Side-chain substitutions at an antibody interface with glutaredoxin

The starting design is an antibody Fv that sits across helices and adjoining loops of glutaredoxin, using all three heavy-chain CDRs together with CDR-L1 and CDR-L3.

Target sequence: MDFPPNQGLDQEEVTEQVEETIADNDVVLFMKGTELMPQCGYSRRALGLISEHREDFETVDVLESLDEYRVALNEHSGWETIPQTYVDGEFVGGSDILAELEERGELAETLNSA

Starting design: VH: QVQLVQSGAEVKKPGASVKVSCKASGFTSNLYYIHWVRQAPGQRLEWMGWIFWLNGWTIYDAKFQGRVTITRDTSASTAYMELSSLRSEDTAVYYCARESIYTFKFGVWGQGTLVTVSS VL: DIVMTQSPDSLAVSLGERATINCKSSQSLLYEDYNKNLLAWYQQKPGQPPKLLIYWADTRESGVPDRFSGSGSGTDFTLTISSLQAEDVAVYYCKQSYNLATFGGGTKVEIK

Predicted structure:
Amino acid sequence: MDFPPNQGLDQEEVTEQVEETIADNDVVLFMKGTELMPQCGYSRRALGLISEHREDFETVDVLESLDEYRVALNEHSGWETIPQTYVDGEFVGGSDILAELEERGELAETLNSA
Amino acid sequence: QVQLVQSGAEVKKPGASVKVSCKASGFTSNLYYIHWVRQAPGQRLEWMGWIFWLNGWTIYDAKFQGRVTITRDTSASTAYMELSSLRSEDTAVYYCARESIYTFKFGVWGQGTLVTVSS
Amino acid sequence: DIVMTQSPDSLAVSLGERATINCKSSQSLLYEDYNKNLLAWYQQKPGQPPKLLIYWADTRESGVPDRFSGSGSGTDFTLTISSLQAEDVAVYYCKQSYNLATFGGGTKVEIK
């Protein structure tokens, strides 16, 4: 029995994906849009700042399951806001925190602290 | 004093390319984007693409993908926009503009560069 | 893509009177996570680049006279010039920055 392609993930799938992605990757950015087409200035800022200091990192586009990602990410960070950055399994911050770290000259160290 | 100063007007034939420069001065941070926006006579402003000054990351509007190339030379504090395969409808004033990563506003604009494409 | 529609296309207003310009977007420009409307207003005089007036829908740029104000949220936005001056004759553009950048078609403001 063929079903149409899944347009988004259910809550259980998103919760599992978030947990696995955070655990399996050194640096993860949950963002609106993709690396090739980031949406809005806040996700674009986070992506651009991380890209300066890391050539490889994981990005997750949350738009097709936004509500589910907000719930799952809140369980890890205490926040539902997008974007969110994780380093070595730990929440680092949203877009404003990355910009603050860059201005203080601390972002490179933070992203490579593993 | 923060400003963007662009290269002078150009006259081109169809099929040629044009490269417009945009020199930045007075900026104390490299945490900004340079956007390129054009305006044909009597028409609205049309966004073409941007470059992130920090690392050279670019995104282009789909209309210009494949014809536009945005670059920067950090040692000269200059951004460039090159548009290839010019047509008469590419006649426009081309602007560069700076976007801050904090407010997403285009707060500083170059003076504009007229590019005329005529047979 | 986000479509930006301005109205009216042109507007004639007597000196000292109120000018009102409307801008609509095809989708919400409210970035709910930060509670910011990613909408800006620009003024352009003949032969000049655009000049920023308002960002975040309602925040006046430094140096812009307080007769300029912005309002609205989501998909509907308004630029108001409370008492039109001779130097306010220009074309006014809204711009969204929610996804890349898109300008409205412009509103030409003239002295009646």
């Amino acid at each position: 029995m063929d079903f149409p392609p899944n347009q988004g993930l259910d809550q259980e799938e998103v919760t599992e994906q978030v947990e696995e992605t955070i655990a399996d990757n050194d640096v993860v950015l949950f963002m609106k849009g993709t690396e090739l087409m980031p949406q809005c200035g806040y996700s674009r800022r986070a992506l651009g700042l991380i890209s300066e200091h890391r050539e490889d990192f994981e990005t997750v586009d949350v738009l097709e399951s936004l509500d589910e990602y907000r719930v799952a990410l809140n369980e890890h960070s205490g926040w539902e806001t997008i974007p969110q950055t994780y380093v070595d399994g730990e929440f680092v911050g949203g877009s404003d925190i990355l910009a603050e770290l860059e201005e203080r000259g601390e972002l490179a160290e933070t992203l490579n602290s593993a | 004093q923060v400003q963007l100063v662009q290269s002078g007007a150009e006259v081109k034939k169809p099929g040629a390319s044009v490269k417009v420069s945009c020199k930045a001065s007075g900026f104390t941070s490299n945490l900004y984007y340079i956007h390129w926006v054009r305006q044909a006579p009597g028409q609205r402003l049309e966004w073409m693409g941007w470059i992130f000054w920090l690392n050279g990351w670019t995104i282009y509007d789909a209309k210009f993908q494949g014809r536009v190339t945005i670059t920067r030379d950090t040692s000269a504090s200059t951004a460039y926009m090159e548009l290839s395969s010019l047509r008469s409808e590419d006649t426009a004033v081309y602007y560069c503009a700076r976007e801050s990563i904090y407010t997403f506003k285009f707060g500083v604009w170059g003076q504009g560069t007229l590019v005329t494409v005529s047979s | 893509d986000i479509v930006m529609t301005q109205s009216p296309d042109s507007l004639a207003v007597s000196l000292g009177e109120r000018a009102t310009i409307n801008c609509k977007s095809s989708q919400s420009l409210l970035y709910e996570d930060y509670n910011k409307n990613l909408l800006a207003w620009y003024q352009q005089k003949p032969g000049q680049p655009p000049k920023l007036l308002i960002y975040w829908a309602d925040t006046r740029e430094s140096g812009v006279p307080d007769r300029f104000s912005g309002s609205g949220s989501g998909t509907d936005f308004t630029l108001t010039i409370s008492s039109l001056q001779a130097e306010d004759v220009a074309v006014y553009y809204c711009k969204q920055s929610y996804n890349l950048a898109t300008f409205g078609g412009g509103t030409k403001v003239e002295i009646k």

Residues are numbered sequentially along each chain. The heavy-chain loops gather around target R44, R45 and G48, with heavy-chain E99 forming a salt bridge to R44, while the light-chain loops reach target Q39, C40, Y42 and T81. All structures and binding outcomes described here come from computation, with no experimental measurement behind them.

Trial 1 applies heavy-chain Y33W+F104Y. The original Y33, in CDR-H1, rests against target R44, and F104, in CDR-H3, against target G41 and Y42. The modelled interface deteriorates. Both new rings keep those partners, and Y104 adds a hydrogen bond to the G41 backbone, so the contacts do not explain the loss, and neither substitution can be blamed alone.

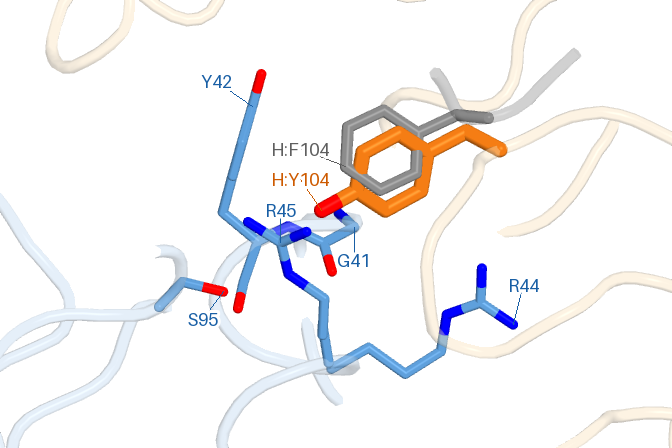
Heavy-chain F104Y near target G41, Y42 and R45, with the old side chain gray, the new one orange and target residues blue. Dashes in these pictures mark polar contacts in a single prediction; the description keeps to bonds found in a majority of the models.

Trial 2 makes light-chain N99K in CDR-L3, where the asparagine lies against target Q39. The modelled interface is essentially unchanged, and the starting design remains the running best. K99 forms a backbone-to-backbone hydrogen bond with Q39, which requires no lysine side chain, suggesting that the added charge contributes little.

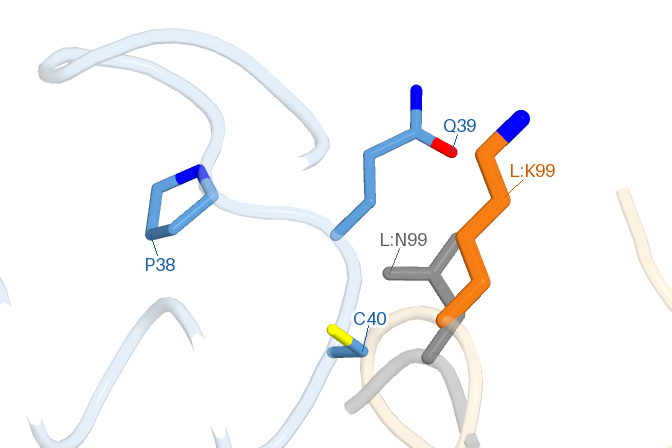
Light-chain N99K beside target P38, Q39 and C40.

In trial 3, light-chain Y34N replaces a CDR-L1 ring that leans on target Y42. The modelled interface improves, making this the running best. N34 hydrogen-bonds to Y42, and light-chain L38 also comes against that ring. The backbone bond of light-chain Y98 moves from target C40 to G41, and contacts with target K32 are lost. A short polar side chain probably fits beside Y42 more comfortably than a second ring.

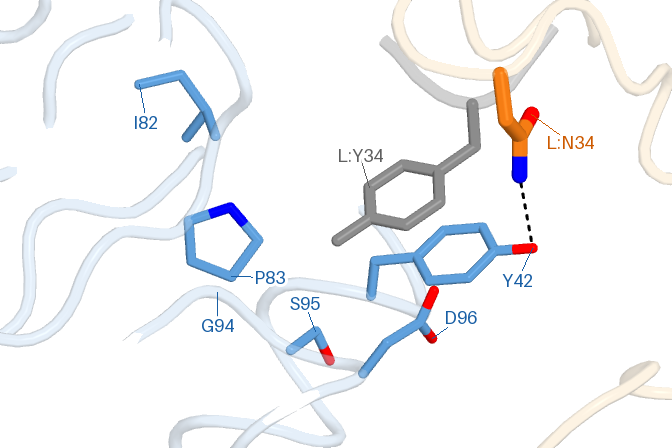
Light-chain Y34N with target Y42, I82 and D96.

Trial 4 introduces heavy-chain F52I in CDR-H2, where the phenylalanine covers target G48. The modelled interface deteriorates sharply, and the antibody can no longer be placed reliably. Glycine leaves a shallow patch on a helix, which a broad ring may cover better than a branched side chain, although there is no dependable structure to confirm this.

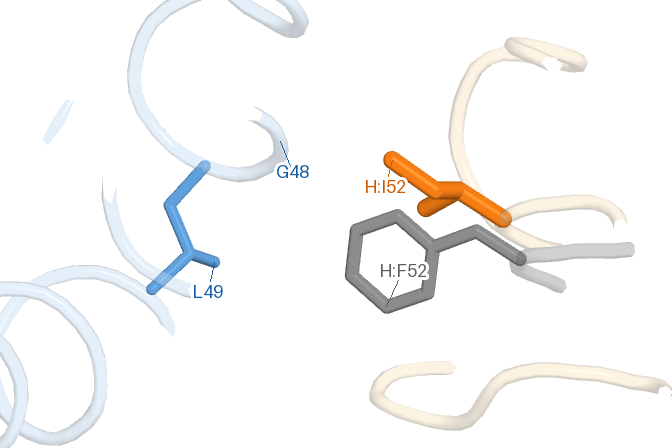
Heavy-chain F52I near target G48 and L49.

Trial 5 combines heavy-chain Y102F + light-chain Y31I. In CDR-H3, Y102 touches target A99 and hydrogen-bonds to E103; in CDR-L1, Y31 touches target C40 and Y42 and bonds to the I82 backbone. The modelled interface improves greatly, and both substitutions are carried forward. F102 nestles among target L49, A99, E102 and E103, with its backbone bonded to R45, while I31 retains only Y42. Losing the hydroxyl may let the heavy-chain ring settle more closely against the helices, but the separate contributions are unknown.

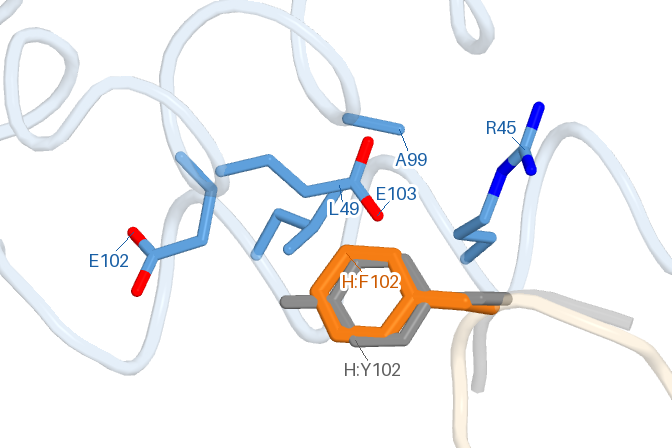
Heavy-chain Y102F among target R45, L49, A99, E102 and E103, with the old binder laid onto the new pose.

Trial 6 tests heavy-chain L31N+F52S. L31, in CDR-H1, contacts target E52 and E102, while F52 covers target G48. Here the modelled interface deteriorates. The pose shifts, N31 only grazes target E102 and E103, S52 finds no stable partner, and heavy-chain Y33 leaves target R44. Smaller polar residues plausibly supply too little packing surface, though either could be responsible.

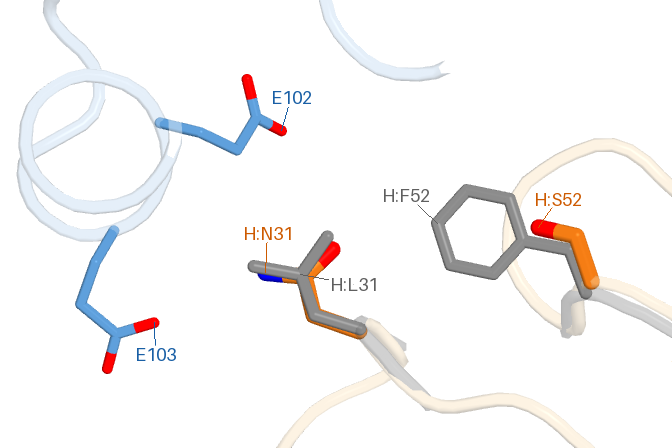
Heavy-chain L31N+F52S with target E102 and E103, the old binder superimposed on the new pose.

Trial 7 makes light-chain N34W, replacing an amide that in the running best hydrogen-bonds to target Y42 and D96. A large deterioration of the modelled interface follows. Tryptophan touches both residues but bonds to neither, suggesting that bulk cannot replace the polar pairing.

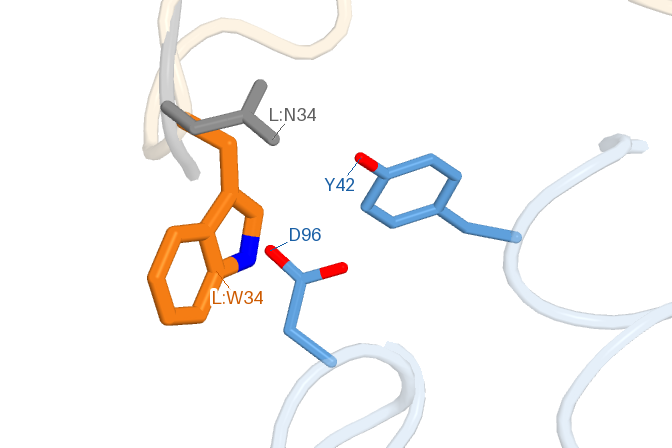
Light-chain N34W beside target Y42 and D96.

In trial 8, heavy-chain L31I+F52S replaces the leucine against target E52 and E102 and the ring over target G48. The modelled interface deteriorates. In a shifted pose, I31 meets target E102 and E103, while S52 makes no lasting contact. Keeping position 31 hydrophobic does not rescue the pair, which points toward the missing ring without isolating it.

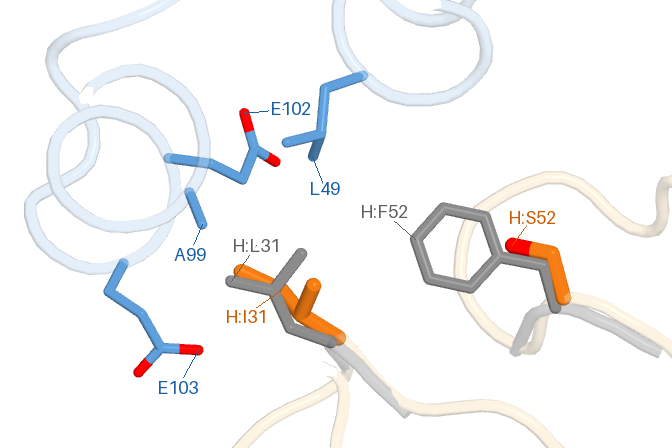
Heavy-chain L31I+F52S near target L49, E102 and E103, with the old binder overlaid on the new pose.

Trial 9 applies light-chain N34F to the asparagine bonded to target Y42 and D96. The modelled interface deteriorates markedly. F34 lies against target Y42, T81 and D96, and light-chain D33 gains a salt bridge to target R70. These additions apparently cannot offset the lost hydrogen bonds and a nonpolar ring beside a carboxylate.

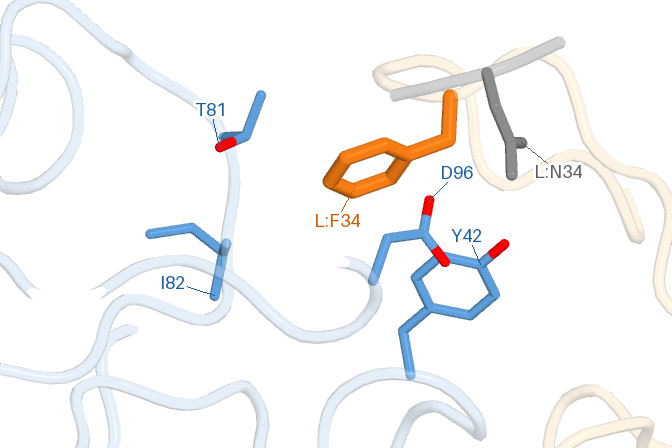
Light-chain N34F with target Y42, T81 and D96.

Trial 10, light-chain N34Q, lengthens by one methylene the amide side chain that pairs with target Y42 and D96. The modelled interface deteriorates. Glutamine touches Y42 but makes neither hydrogen bond, so the reach of the amide seems to matter along with its chemistry.

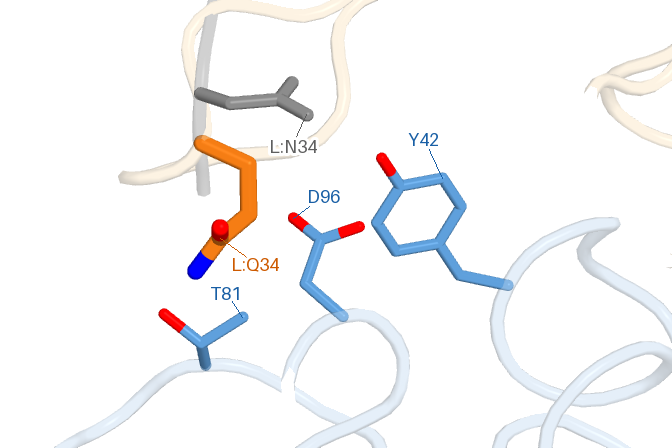
Light-chain N34Q near target Y42, T81 and D96.

Trial 11 makes heavy-chain L54N in CDR-H2, where leucine rests on target S51 and E52. The modelled interface holds about level, and the running best keeps its leucine. N54 hydrogen-bonds to E52, apparently an even exchange for the packing it gives up.

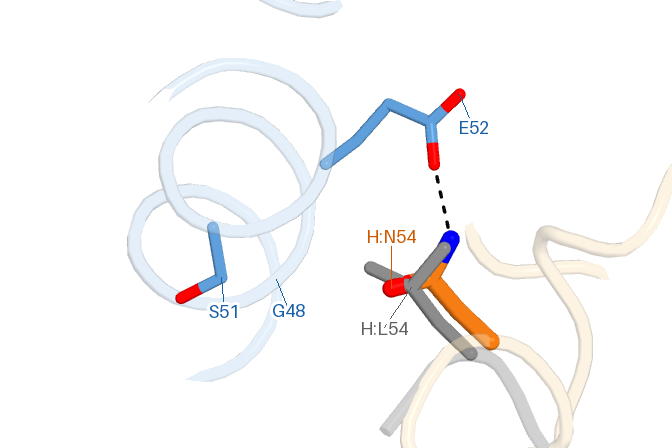
Heavy-chain L54N beside target G48, S51 and E52.

In trial 12, light-chain N34R puts a positive charge in place of the amide bonded to target Y42 and D96. The result is a deterioration of the modelled interface. Arginine contacts both and forms a salt bridge with D96, but the hydrogen bond to Y42 disappears. Charge pairing appears less valuable here than the compact geometry of asparagine.

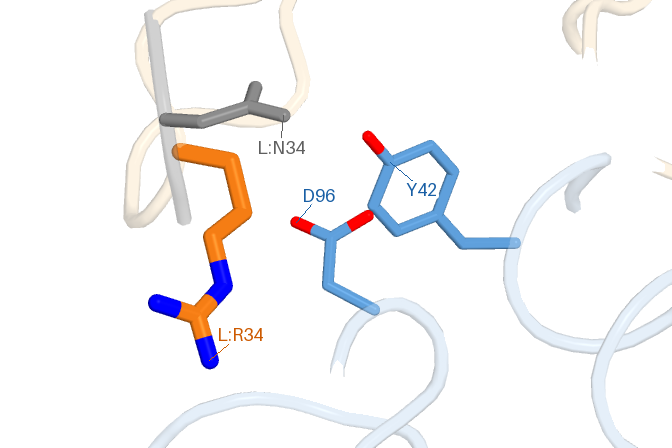
Light-chain N34R with target Y42 and D96.

Trial 13 tests heavy-chain Y33F, removing the hydroxyl from the ring against target R44. The modelled interface improves, and the substitution joins the running best. F33 has the same partner, so the contacts leave the gain unexplained. One possibility is that the hydroxyl was costly to shield from water and offered little in return.

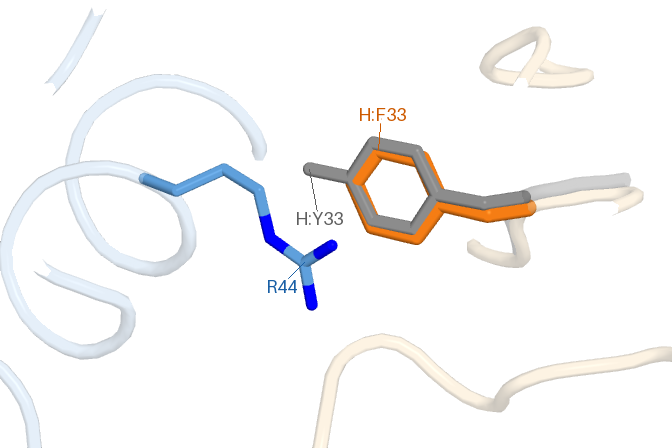
Heavy-chain Y33F against target R44.

Trial 14 introduces light-chain Y98S in CDR-L3, where tyrosine touches target C40 and shares a backbone hydrogen bond with target G41. With this substitution the modelled interface deteriorates. Serine preserves the backbone bond but loses C40, and light-chain N99 loses its hydrogen bond to target Q39. The ring probably supports local packing in a way that a new salt bridge, from light-chain E32 to target K32, cannot replace.

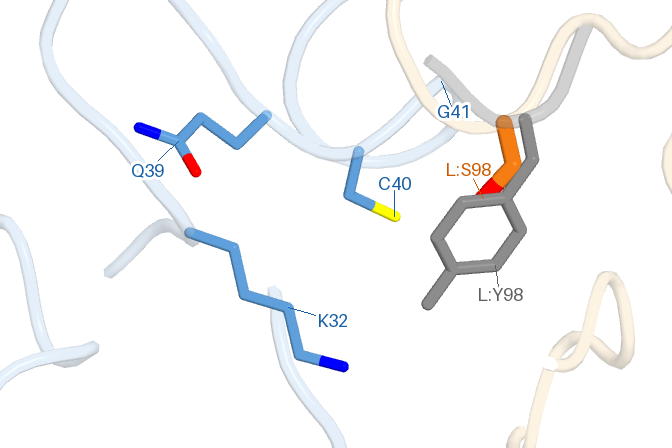
Light-chain Y98S near target K32, Q39, C40 and G41.

Trial 15, heavy-chain L31V, shortens the side chain that meets target E52 and E102. The modelled interface deteriorates severely. Valine merely brushes target L49 and E102, heavy-chain I101 loses target G48 and L49, and the backbone bond to target R45 passes from heavy-chain F102 to I101. The length and shape of leucine may therefore help seat the neighbouring CDR-H3, and its removal could also have contributed in trials 6 and 8.

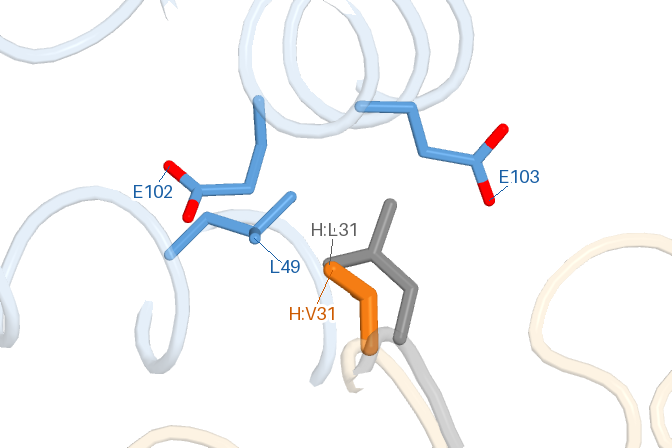
Heavy-chain L31V with target L49, E102 and E103, the old binder placed on the new pose.

Trial 16 makes light-chain D33Y in CDR-L1, where aspartate touches target Y42 and T81 and sits near the similarly charged target D96. The modelled interface deteriorates. Tyrosine contacts all three and removes the charge opposition, so the contacts offer no clear reason; this loop may simply accommodate extra bulk poorly.

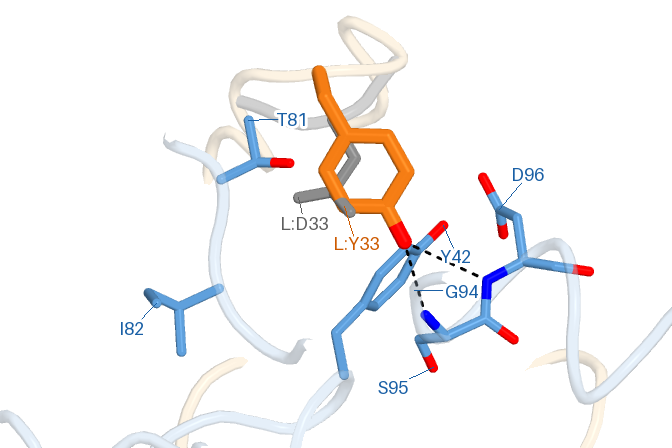
Light-chain D33Y beside target Y42, T81 and D96.

The overall best is the design from trial 13, carrying heavy-chain Y33F+Y102F and light-chain Y31I+Y34N. Its modelled interface is greatly improved over the start and is predicted with confidence.

Final design: VH: QVQLVQSGAEVKKPGASVKVSCKASGFTSNLYFIHWVRQAPGQRLEWMGWIFWLNGWTIYDAKFQGRVTITRDTSASTAYMELSSLRSEDTAVYYCARESIFTFKFGVWGQGTLVTVSS VL: DIVMTQSPDSLAVSLGERATINCKSSQSLLIEDNNKNLLAWYQQKPGQPPKLLIYWADTRESGVPDRFSGSGSGTDFTLTISSLQAEDVAVYYCKQSYNLATFGGGTKVEIK

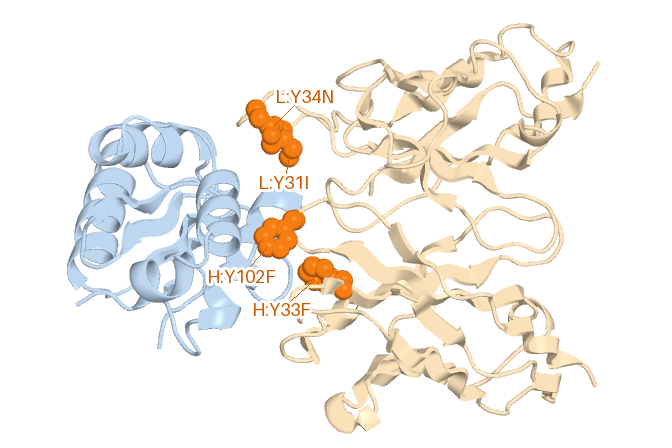
The final complex, with the target pale blue, the binder pale orange and side chains that differ from the start as orange spheres.

The predictions favor a binder that covers this target's helices with well-fitted hydrophobic side chains. Heavy-chain F33 and W50 lie against target R44 alongside the salt bridge from heavy-chain E99, although W50 and E99 remain untested. Heavy-chain position 52 favors a ring over target G48, and position 31 a leucine reaching target E52 and E102, while position 54 tolerates leucine or asparagine. Heavy-chain F102 against target L49 and A99 and light-chain I31 against target Y42 are favored as a pair. Light-chain position 98 prefers its ring on target C40, and position 34 a short amide that hydrogen-bonds to target Y42.

The predictions disfavor longer or aromatic residues at light-chain 34, tyrosine at light-chain 33, serine at light-chain 98, valine at heavy-chain 31, loss of the ring at heavy-chain 52, and heavy-chain Y33W+F104Y. An added hydrogen bond or salt bridge does not by itself improve predicted binding, which appears to depend more on how each side chain's length and shape fit its site.